The target is a DinB superfamily protein from Actinomycetes.

Target sequence: MLPAMSEASPQPSPSADSTEAQSLLSVLERNRRTFAWKTSGLDEQGLRATTAASAMTLGGLVKHVALVEADWLAVKLAGQEYGAPWDTVDFDADPDWEWRTGALDSPEDVYALWRAAVERSRELVAAVIRERGLDGPASFTWPDGRTPTVRAMLLDMVEEYARHTGHADILREAVDGRVGEGAPPDFTI

Starting nanobody, numbered sequentially rather than by an antibody scheme: AVQLQASGGGFVQPGGSLRLSCAASGFTVSNYSMGWFRQAPGKEREFVSAIEMIRGIRYYADSVKGRFTISRDNSKNTVYLQMNSLRAEDTATYYCAAGKTYNVLSAERVKYWGQGTQVTVSS

Structure prediction before any mutation:
């Protein structure tokens, strides 16, 4: 039995001539598209569905990743303020706020929040790369005195999306049977 | 105008307790990493404790772990430092500090300083 001729990801890959920055941004955008494809187009019931093993929901995942976009890229990498809605939330009183409310909010609000966070991050990351380069420092320093590079921050964001897209794969399949490793070429966020 | 107003210092015997307060105006405390530094006479200003913006993760210098607790009340725009089991070496002027993310861990990264409040631990 011959192996399959193509096990290739349906997802776009960085071109051979891309700079490292272009490659990192291409992978991040591919992650965003795949995550959106696995989480979008659902009604309230779809966004609230769980498996027996976890209280995790697709709505919670979308809102969580929106918060990580704001926290990791806009604030920690780029040095901006959080802004609404993040700065109106008392996370001390509600440490799982995004997970809880992501399972309750309307689909329109959940998707809009994530799209807004992504658009903000795209602009800020582009400016940070232009001004500092991949070897330049993030805007924050860990308690032990380390300041990560722009490169390290982007790699962590790729990991964040990859892990949570894996969660979304399982939840989405249970909701409506959607499977696959990459968004169709004509899918738009 | 941004202000950090620290209060609650005083004179206490070893083993005693004090609670410092830092009321902020001109910004929202949950949008900044908030913290406390201290400076004894003849020494450099040193990190004591910090609470991270948004998520509220708490950090402590090794010399105060288990004895001091940082907290915040976002509704009062105030940060607190509960100091228990005080020792003579805790005698210092205590400064409230604010910075972006984790910048309050070193004095040169602090964006805003409060006026100090004196803590004196003596028998």
């Amino acid at each position: 039995m011959l192996p399959a001729m193509s096990e290739a990801s349906p997802q776009p890959s960085p071109s051979a001539d891309s700079t490292e920055a272009q490659s990192l941004l291409s992978v991040l955008e591919r992650n965003r598209r795949t995550f959106a494809w696995k989480t979008s187009g659902l009604d309230e019931q779809g966004l609230r569905a769980t498996t027996a093993a976890s209280a995790m929901t697709l709505g919670g995942l979308v809102k969580h990743v929106a918060l990580v976009e704001a926290d990791w890229l806009a604030v920690k990498l780029a040095g901006q303020e959080y802004g609404a809605p993040w700065d109106t939330v008392d996370f001390d009183a509600d440490p799982d706020w995004e997970w809880r409310t992501g399972a309750l909010d309307s689909p329109e609000d959940v998707y809009a929040l994530w799209r807004a966070a992504v658009e903000r991050s795209r602009e800020l990351v582009a400016a940070v790369i232009r001004e500092r380069g991949l070897d330049g420092p993030a805007s924050f320093t860990w308690p032990d005195g380390r300041t990560p590079t722009v490169r390290a921050m982007l790699l962590d964001m790729v990991e964040e999306y990859a892990r949570h897209t894996g969660h979304a794969d399982i939840l989405r399949e249970a909701v409506d049977g959607r499977v696959g490793e990459g968004a169709p070429p004509d899918f738009t966020i | 105008a941004v202000q950090l107003q620290a209060s609650g210092g005083g004179f206490v015997q070893p083993g005693g307790s004090l609670r410092l307060s830092c009321a902020a105006s001109g910004f929202t405390v949950s949008n900044y990493s908030m913290g406390w530094f201290r400076q004894a006479p003849g020494k450099e200003r040193e990190f004591v404790s910090a609470i991270e913006m948004i998520r509220g993760i708490r950090y402590y210098a090794d010399s105060v772990k288990g004895r001091f607790t940082i907290s915040r009340d976002n509704s009062k725009n105030t940060v607190y430092l509960q100091m228990n089991s005080l020792r003579a070496e805790d005698t210092a002027t205590y400064y409230c500090a604010a910075g972006k993310t984790y910048n309050v861990l070193s004095a040169e990264r602090v964006k805003y300083w409060g006026q100090g409040t004196q803590v004196t631990v003596s028998s």

Every structure and effect on binding here comes from computation, so each is a plausible guess rather than a measurement.

What does L105F, an aromatic ring in place of a leucine in the binder's CDR3, do to the starting design?

Result: It is predicted to improve binding, and it is kept. Leu105 rests against target Pro143, while Phe105 reaches Thr141 as well. The broader side chain probably covers this target loop better, although binder Asn74 loses a hydrogen bond to target Asp90.

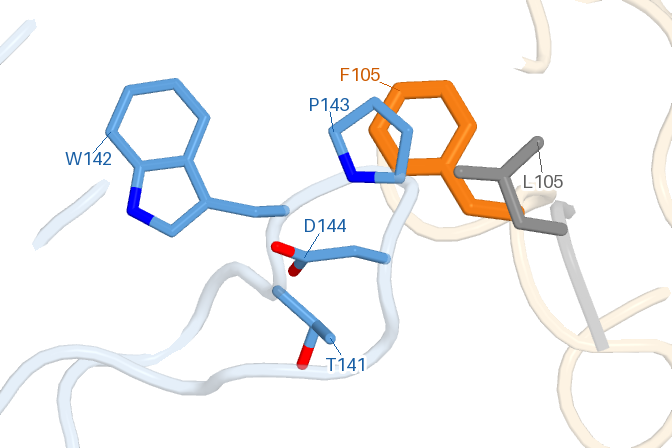
L105F beside target Thr141, Trp142 and Pro143, with the old side chain gray, the new one orange and target residues blue. The close-ups each come from a single predicted structure, whose polar contacts are dashed; a bond that most other predictions lack is treated as absent in the text.

What happens when we add N31Q in CDR1 and S106Q in CDR3?

Result: Predicted binding is stronger, and both mutations carry forward. Neither original residue holds a steady contact. Gln31 now hydrogen-bonds to the backbone of target Asp87, while Gln106 lies against target Thr141 and bonds to the backbone of Trp142. Extra reach may help at either position.

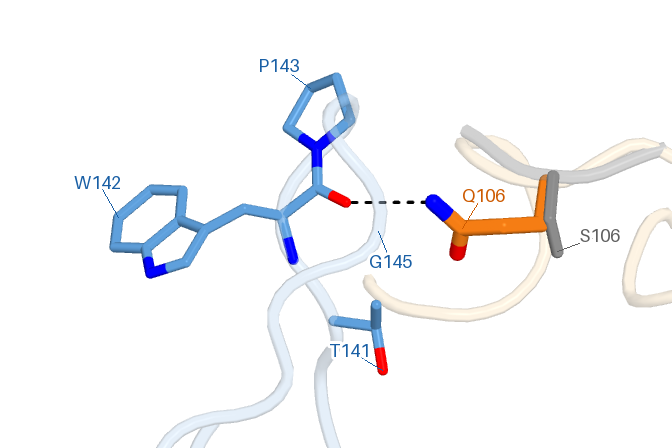
S106Q beside target Thr141, Trp142, Pro143 and Gly145.

How does R55W, trading a charge for a large ring in CDR2, compare with the best design so far?

Result: The mutant is expected to be a weaker binder, so Arg55 stays. Arginine touches target Leu67 and forms a salt bridge with Asp71. Tryptophan also covers His64 and Val68 on that helix, but offers Asp71 a hydrogen bond instead. With binder Glu52 also close to Asp71, losing the positive charge may cost more than the packing repays.

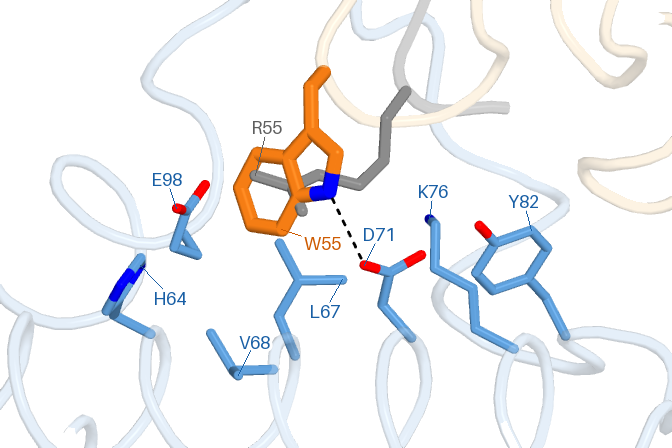
R55W beside target His64, Leu67, Val68 and Asp71.

What about Y102H and R109Y, both in CDR3?

Result: The calculation disfavors the pair, and it is dropped. His102 keeps the tyrosine's contact with target Phe140 and adds Lys76, but Tyr109 loses the arginine's hydrogen bond to target Thr141. The salt bridge from binder Arg55 to target Asp71 also disappears. These polar losses may matter, though neither mutation can be singled out.

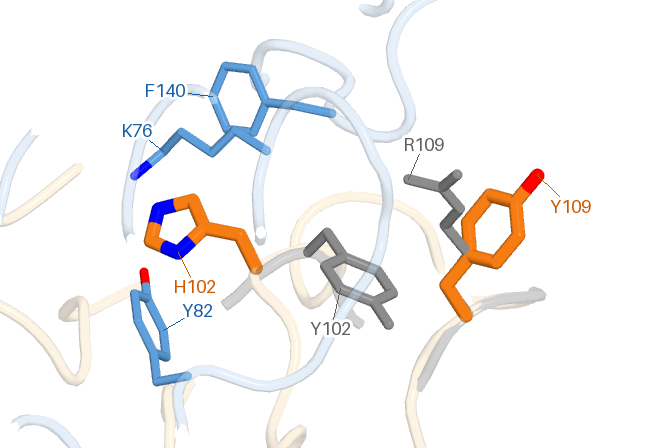
Y102H and R109Y, with the old binder laid onto the new pose, and target Lys76, Tyr82 and Phe140.

Suppose we combine M53R in CDR2 with F105Y in CDR3: which way does the prediction move?

Result: Predicted binding is much weaker, and neither is kept. Position 53 exchanges packing against target Tyr82 for a salt bridge with Asp87, and Tyr105 spreads along target Thr141 to Pro143. However, binder Gln31 and Gln106 lose their hydrogen bonds to the target backbone, which may outweigh those gains.

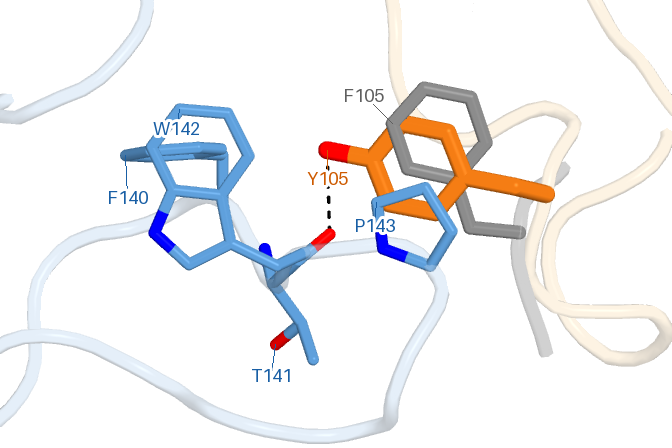
F105Y beside target Phe140, Thr141, Trp142 and Pro143.

What if E52W and R55L make two charged CDR2 residues hydrophobic?

Result: This is predicted to impair binding severely, and the mutant is set aside. It gives up the salt bridges from Glu52 to target Lys76 and from Arg55 to target Asp71. No reliable bound arrangement emerges, so we cannot say what the new side chains touch.

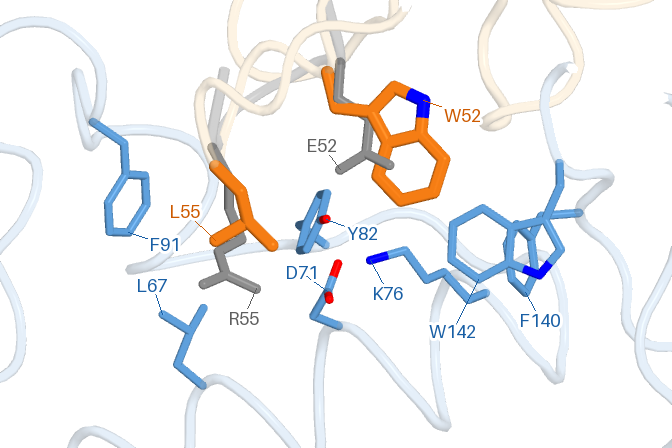
E52W and R55L with target Leu67, Asp71, Lys76 and Tyr82.

How do M53K and I57T, also in CDR2, fare?

Result: The mutant is expected to be a stronger binder and becomes the best design so far. Where Met53 leans on target Tyr82, Lys53 lies along Asp87 and hydrogen-bonds to the backbone of Trp86 and Val89. Binder Gln31 loses its bond to that loop. Lysine's amino group suits backbone carbonyls, and position 57 makes no lasting contact before or after, so Lys53 is the likelier contributor, though it is not tested alone.

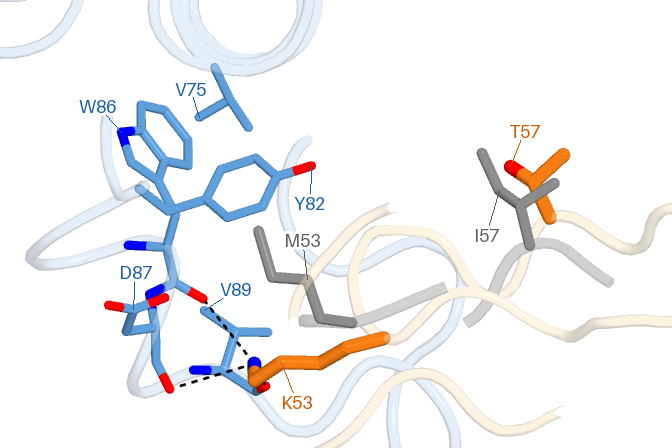
M53K and I57T with target Tyr82, Trp86, Asp87 and Val89.

What does removing a CDR3 charge with R109Q do?

Result: It is strongly disfavored by the calculation, and Arg109 remains. The arginine only grazes target Ser139, Phe140 and Thr141, and glutamine finds no steady partner. Elsewhere, binder Ile54 leaves target Trp86, and binder Gln106 loses a bond to the backbone of target Thr141. The contacts at position 109 do not explain so large an effect.

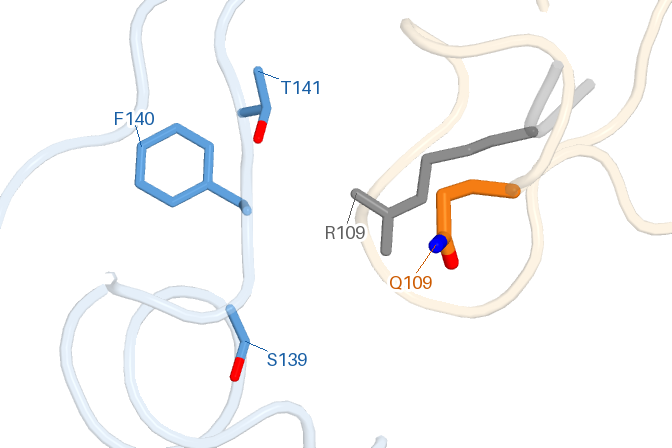
R109Q beside target Ser139, Phe140 and Thr141.

What follows from changing CDR2 with K53G, I54L and Y59G together?

Result: A much weaker binder is expected, and all three are discarded. Gly53 loses the lysine's backbone bonds, and Gly59 merely brushes target Pro143, where tyrosine covers both it and Trp142. Leu54 retains target Tyr82 and Phe91 but not Trp86. The binder shifts, plausibly because the glycines remove support and loosen the loop.

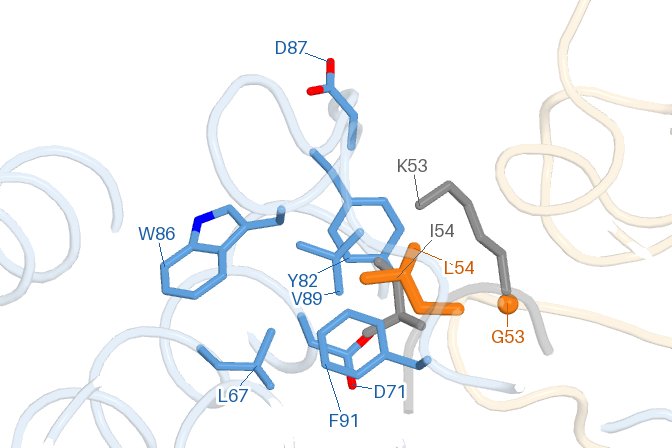
K53G and I54L with target Tyr82, Trp86, Val89 and Phe91.

How does R55W behave alongside S33N in CDR1?

Result: Predicted binding is far weaker, so neither carries forward. Position 33 has no stable target contact in either form. Trp55 again spreads over the target helix at the expense of the Asp71 salt bridge, and binder Tyr102 loses touch with target Val75. The lost charge may again contribute.

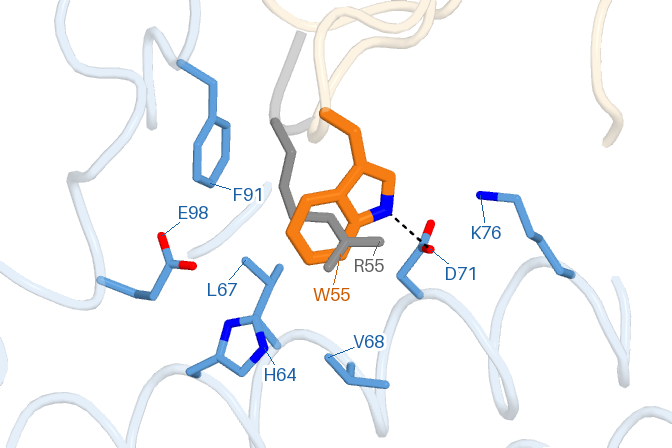
R55W with target His64, Leu67, Val68 and Asp71.

What about a mutation in each binding loop: S30W, K53Y and Y102M?

Result: The calculation heavily disfavors this mutant, and it is dropped. Ser30 scarcely reaches the target, whereas Trp30 lies across its Thr88, Val89 and Asp90, and Tyr53 still bonds to that loop's backbone. Met102, however, keeps only target Lys76, giving up Val75, Ser139 and Phe140. Losing the ring at 102 is one possible cause.

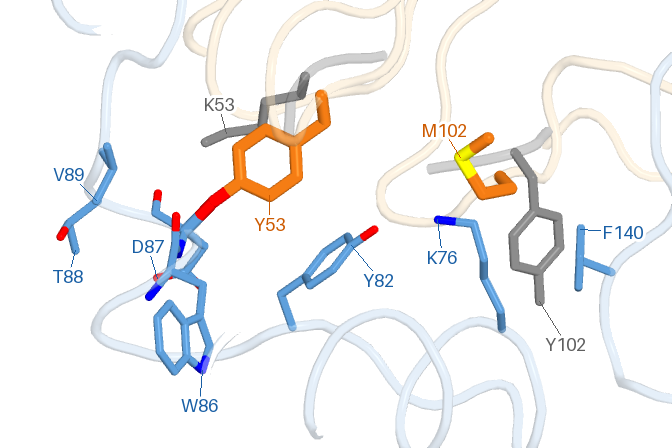
K53Y and Y102M with target Lys76, Tyr82, Trp86, Asp87 and Phe140.

Where does pairing S33N with R109Q leave us?

Result: The pair is predicted to impair binding and is not kept. Asn33, like the serine, has no steady partner, and Gln109 only skims target Ser139. As with R109Q alone, binder Gln106 loses its bond to the backbone of target Thr141, which suggests an indirect effect on CDR3.

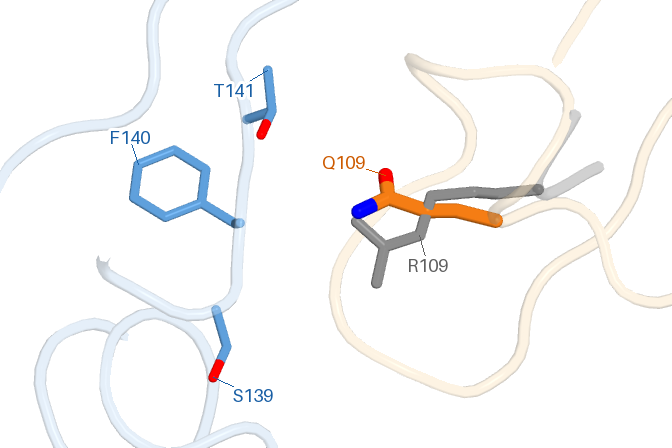
R109Q with target Ser139, Phe140 and Thr141.

What do E52D and K53T in CDR2 do together with R109Y in CDR3?

Result: Predicted binding falls sharply, and the best design so far stands. Asp52 loses the salt bridge to target Lys76, Thr53 turns from the target's loop backbone to its Tyr82, and Tyr109 hardly meets target Thr141. The binder also moves, perhaps because the shorter CDR2 side chains cannot reach the old partners.

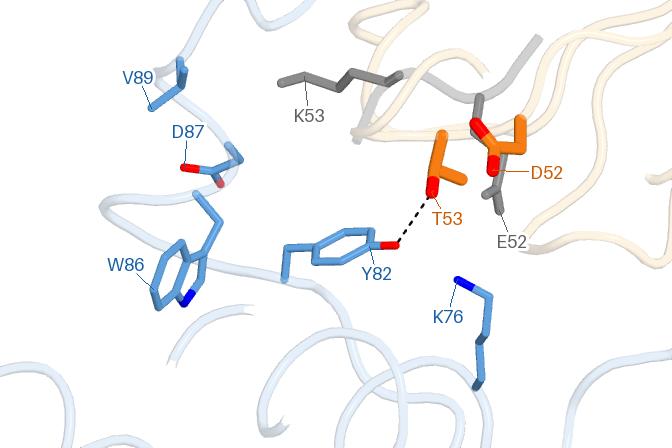
E52D and K53T with target Lys76, Tyr82, Trp86 and Val89.

And if R55W is combined with R109Q?

Result: This mutant is expected to be a far weaker binder and is rejected. Trp55 again swaps the salt bridge with target Asp71 for a hydrogen bond and wider packing, while Gln109 just brushes target Thr141. Binder Gln106 loses its hold on that threonine. Each mutation is also disfavored alone, so both may contribute.

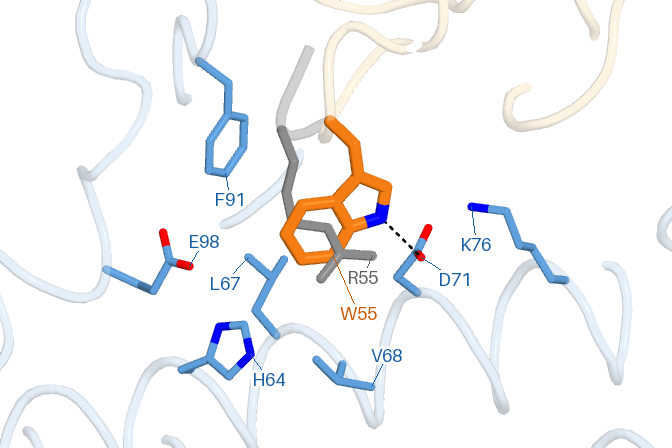
R55W near target His64, Leu67, Val68 and Asp71.

What happens with E52I and R55W in CDR2, plus R109T in CDR3?

Result: The calculation favors this mutant, and all three mutations carry forward. The salt bridges to target Lys76 and Asp71 are gone, and neither Ile52 nor Thr109 makes a steady contact. Trp55 now sits against target Leu67, Val68, Asp71 and Phe91 and hydrogen-bonds to Glu98. Binder Tyr102 gains hydrogen bonds to target Asp71 and Tyr82. Removing Glu52 may make the arginine's charge unnecessary and let Tyr102 serve Asp71, but the credit belongs to the combination.

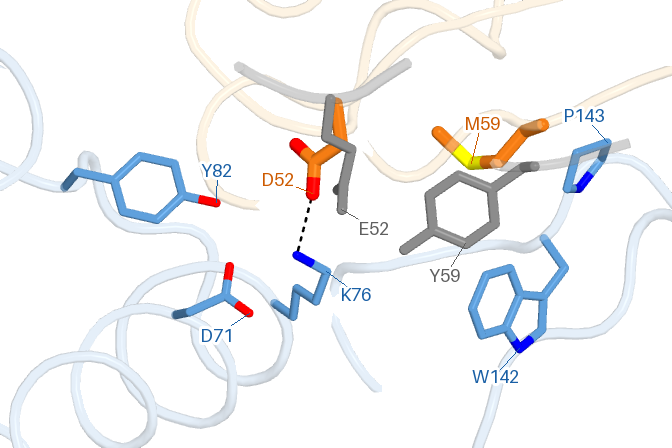
E52D and Y59M with target Asp71, Lys76, Trp142 and Pro143.

Correction of order is needed here: the mutant E52D with Y59M, both in CDR2, comes before the triple mutant just described, on the design that still has Glu52, Arg55 and Arg109. How does it fare?

Result: It is predicted to impair binding greatly and is dropped, leaving E52I, R55W and R109T to be added as above. Glu52 pairs with target Lys76, and Tyr59 covers target Trp142 and Pro143. The mutant cannot be placed reliably, so no new contacts explain the loss.

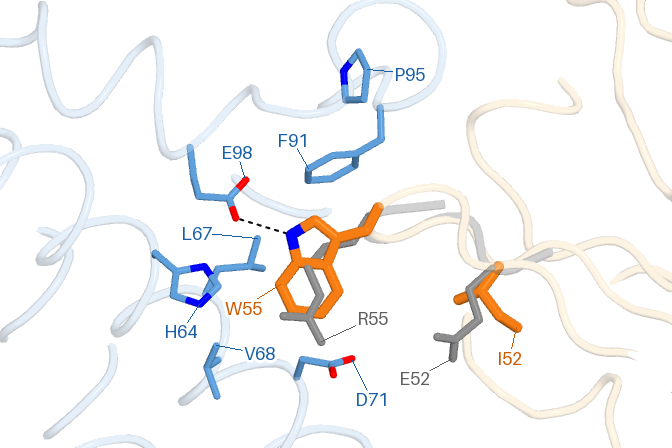
E52I and R55W with target Leu67, Val68, Asp71, Phe91 and Glu98.

With Ile52 and Thr109 in place, what does the reversal W55R do?

Result: Predicted binding is weaker, so Trp55 stays. Arginine does not return to target Asp71. It forms salt bridges with target Asp96 and Glu98 and bonds to the backbone of Pro95, but abandons Leu67 and Val68. In this setting, covering the helix appears to be worth more than charge pairing.

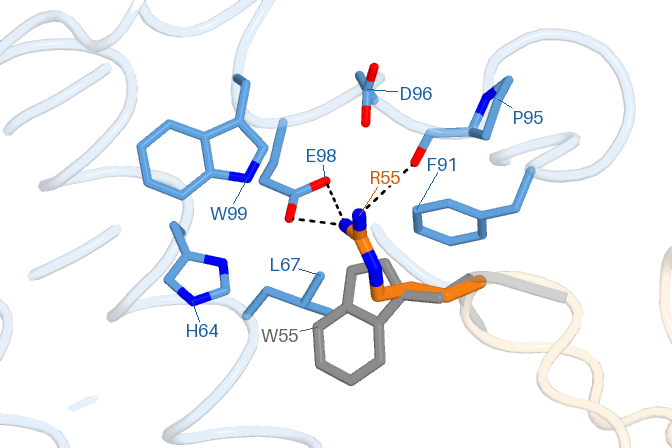
W55R beside target Phe91, Pro95, Asp96 and Glu98.

What comes of placing asparagines in CDR3 with Y102N and Q106N?

Result: A much weaker binder is expected, and neither is kept. Asn102 retains only target Phe140, losing the hydrogen bonds to Asp71 and Tyr82 and the packing against Val75 and Lys76. Asn106 lets go of target Thr141 and Trp142. Both side chains are probably too short.

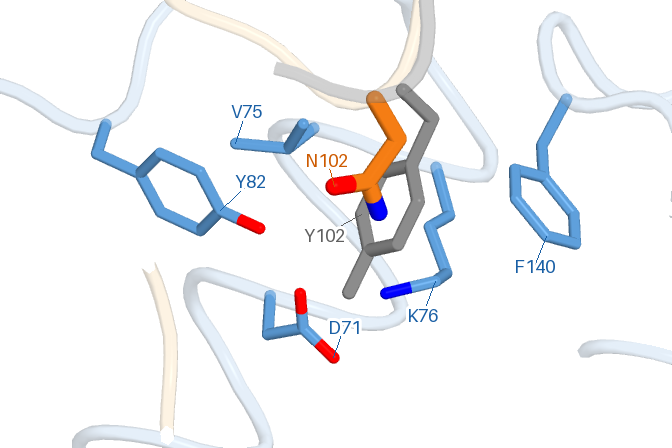
Y102N beside target Asp71, Val75, Lys76, Tyr82 and Phe140.

The best design overall carries N31Q, E52I, M53K, R55W, I57T, L105F, S106Q and R109T. It is predicted to bind far more strongly than the starting nanobody, through a confidently modelled interface.

Final sequence: AVQLQASGGGFVQPGGSLRLSCAASGFTVSQYSMGWFRQAPGKEREFVSAIIKIWGTRYYADSVKGRFTISRDNSKNTVYLQMNSLRAEDTATYYCAAGKTYNVFQAETVKYWGQGTQVTVSS

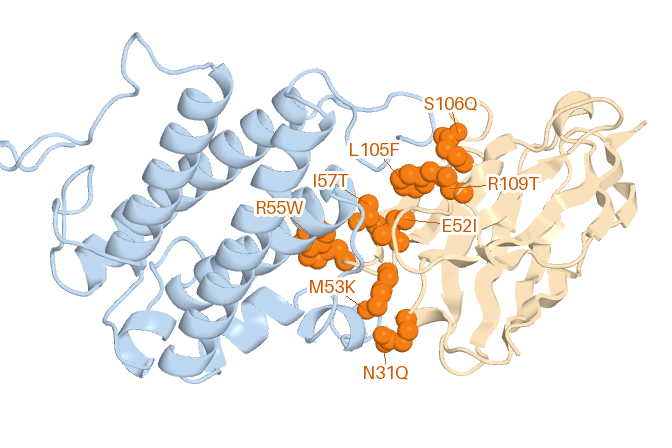
The final complex, with the target pale blue, the binder pale orange and the mutated side chains as orange spheres.

What, then, does this target want? The predictions favor a hydrophobic center, with binder Ile54 and Trp55 covering target Leu67, Val68, Tyr82 and Phe91, and binder Tyr102 supplying both a ring and a hydroxyl near target Asp71. They favor aromatic residues at binder positions 59 and 105 against target Trp142 and Pro143, and long polar side chains, Gln31, Lys53 and Gln106, that reach the backbone of the target's loops. Framework Arg72 and Asn74 add polar contacts with target Asp92.

The predictions disfavor mutants that shorten binder positions 53, 59, 102 or 106, though each is tested only alongside other changes. Positions 52, 55 and 109 are best treated together: replacing Arg55 or Arg109 is disfavored whenever Glu52 remains, while Ile52, Trp55 and Thr109 are favored as a set.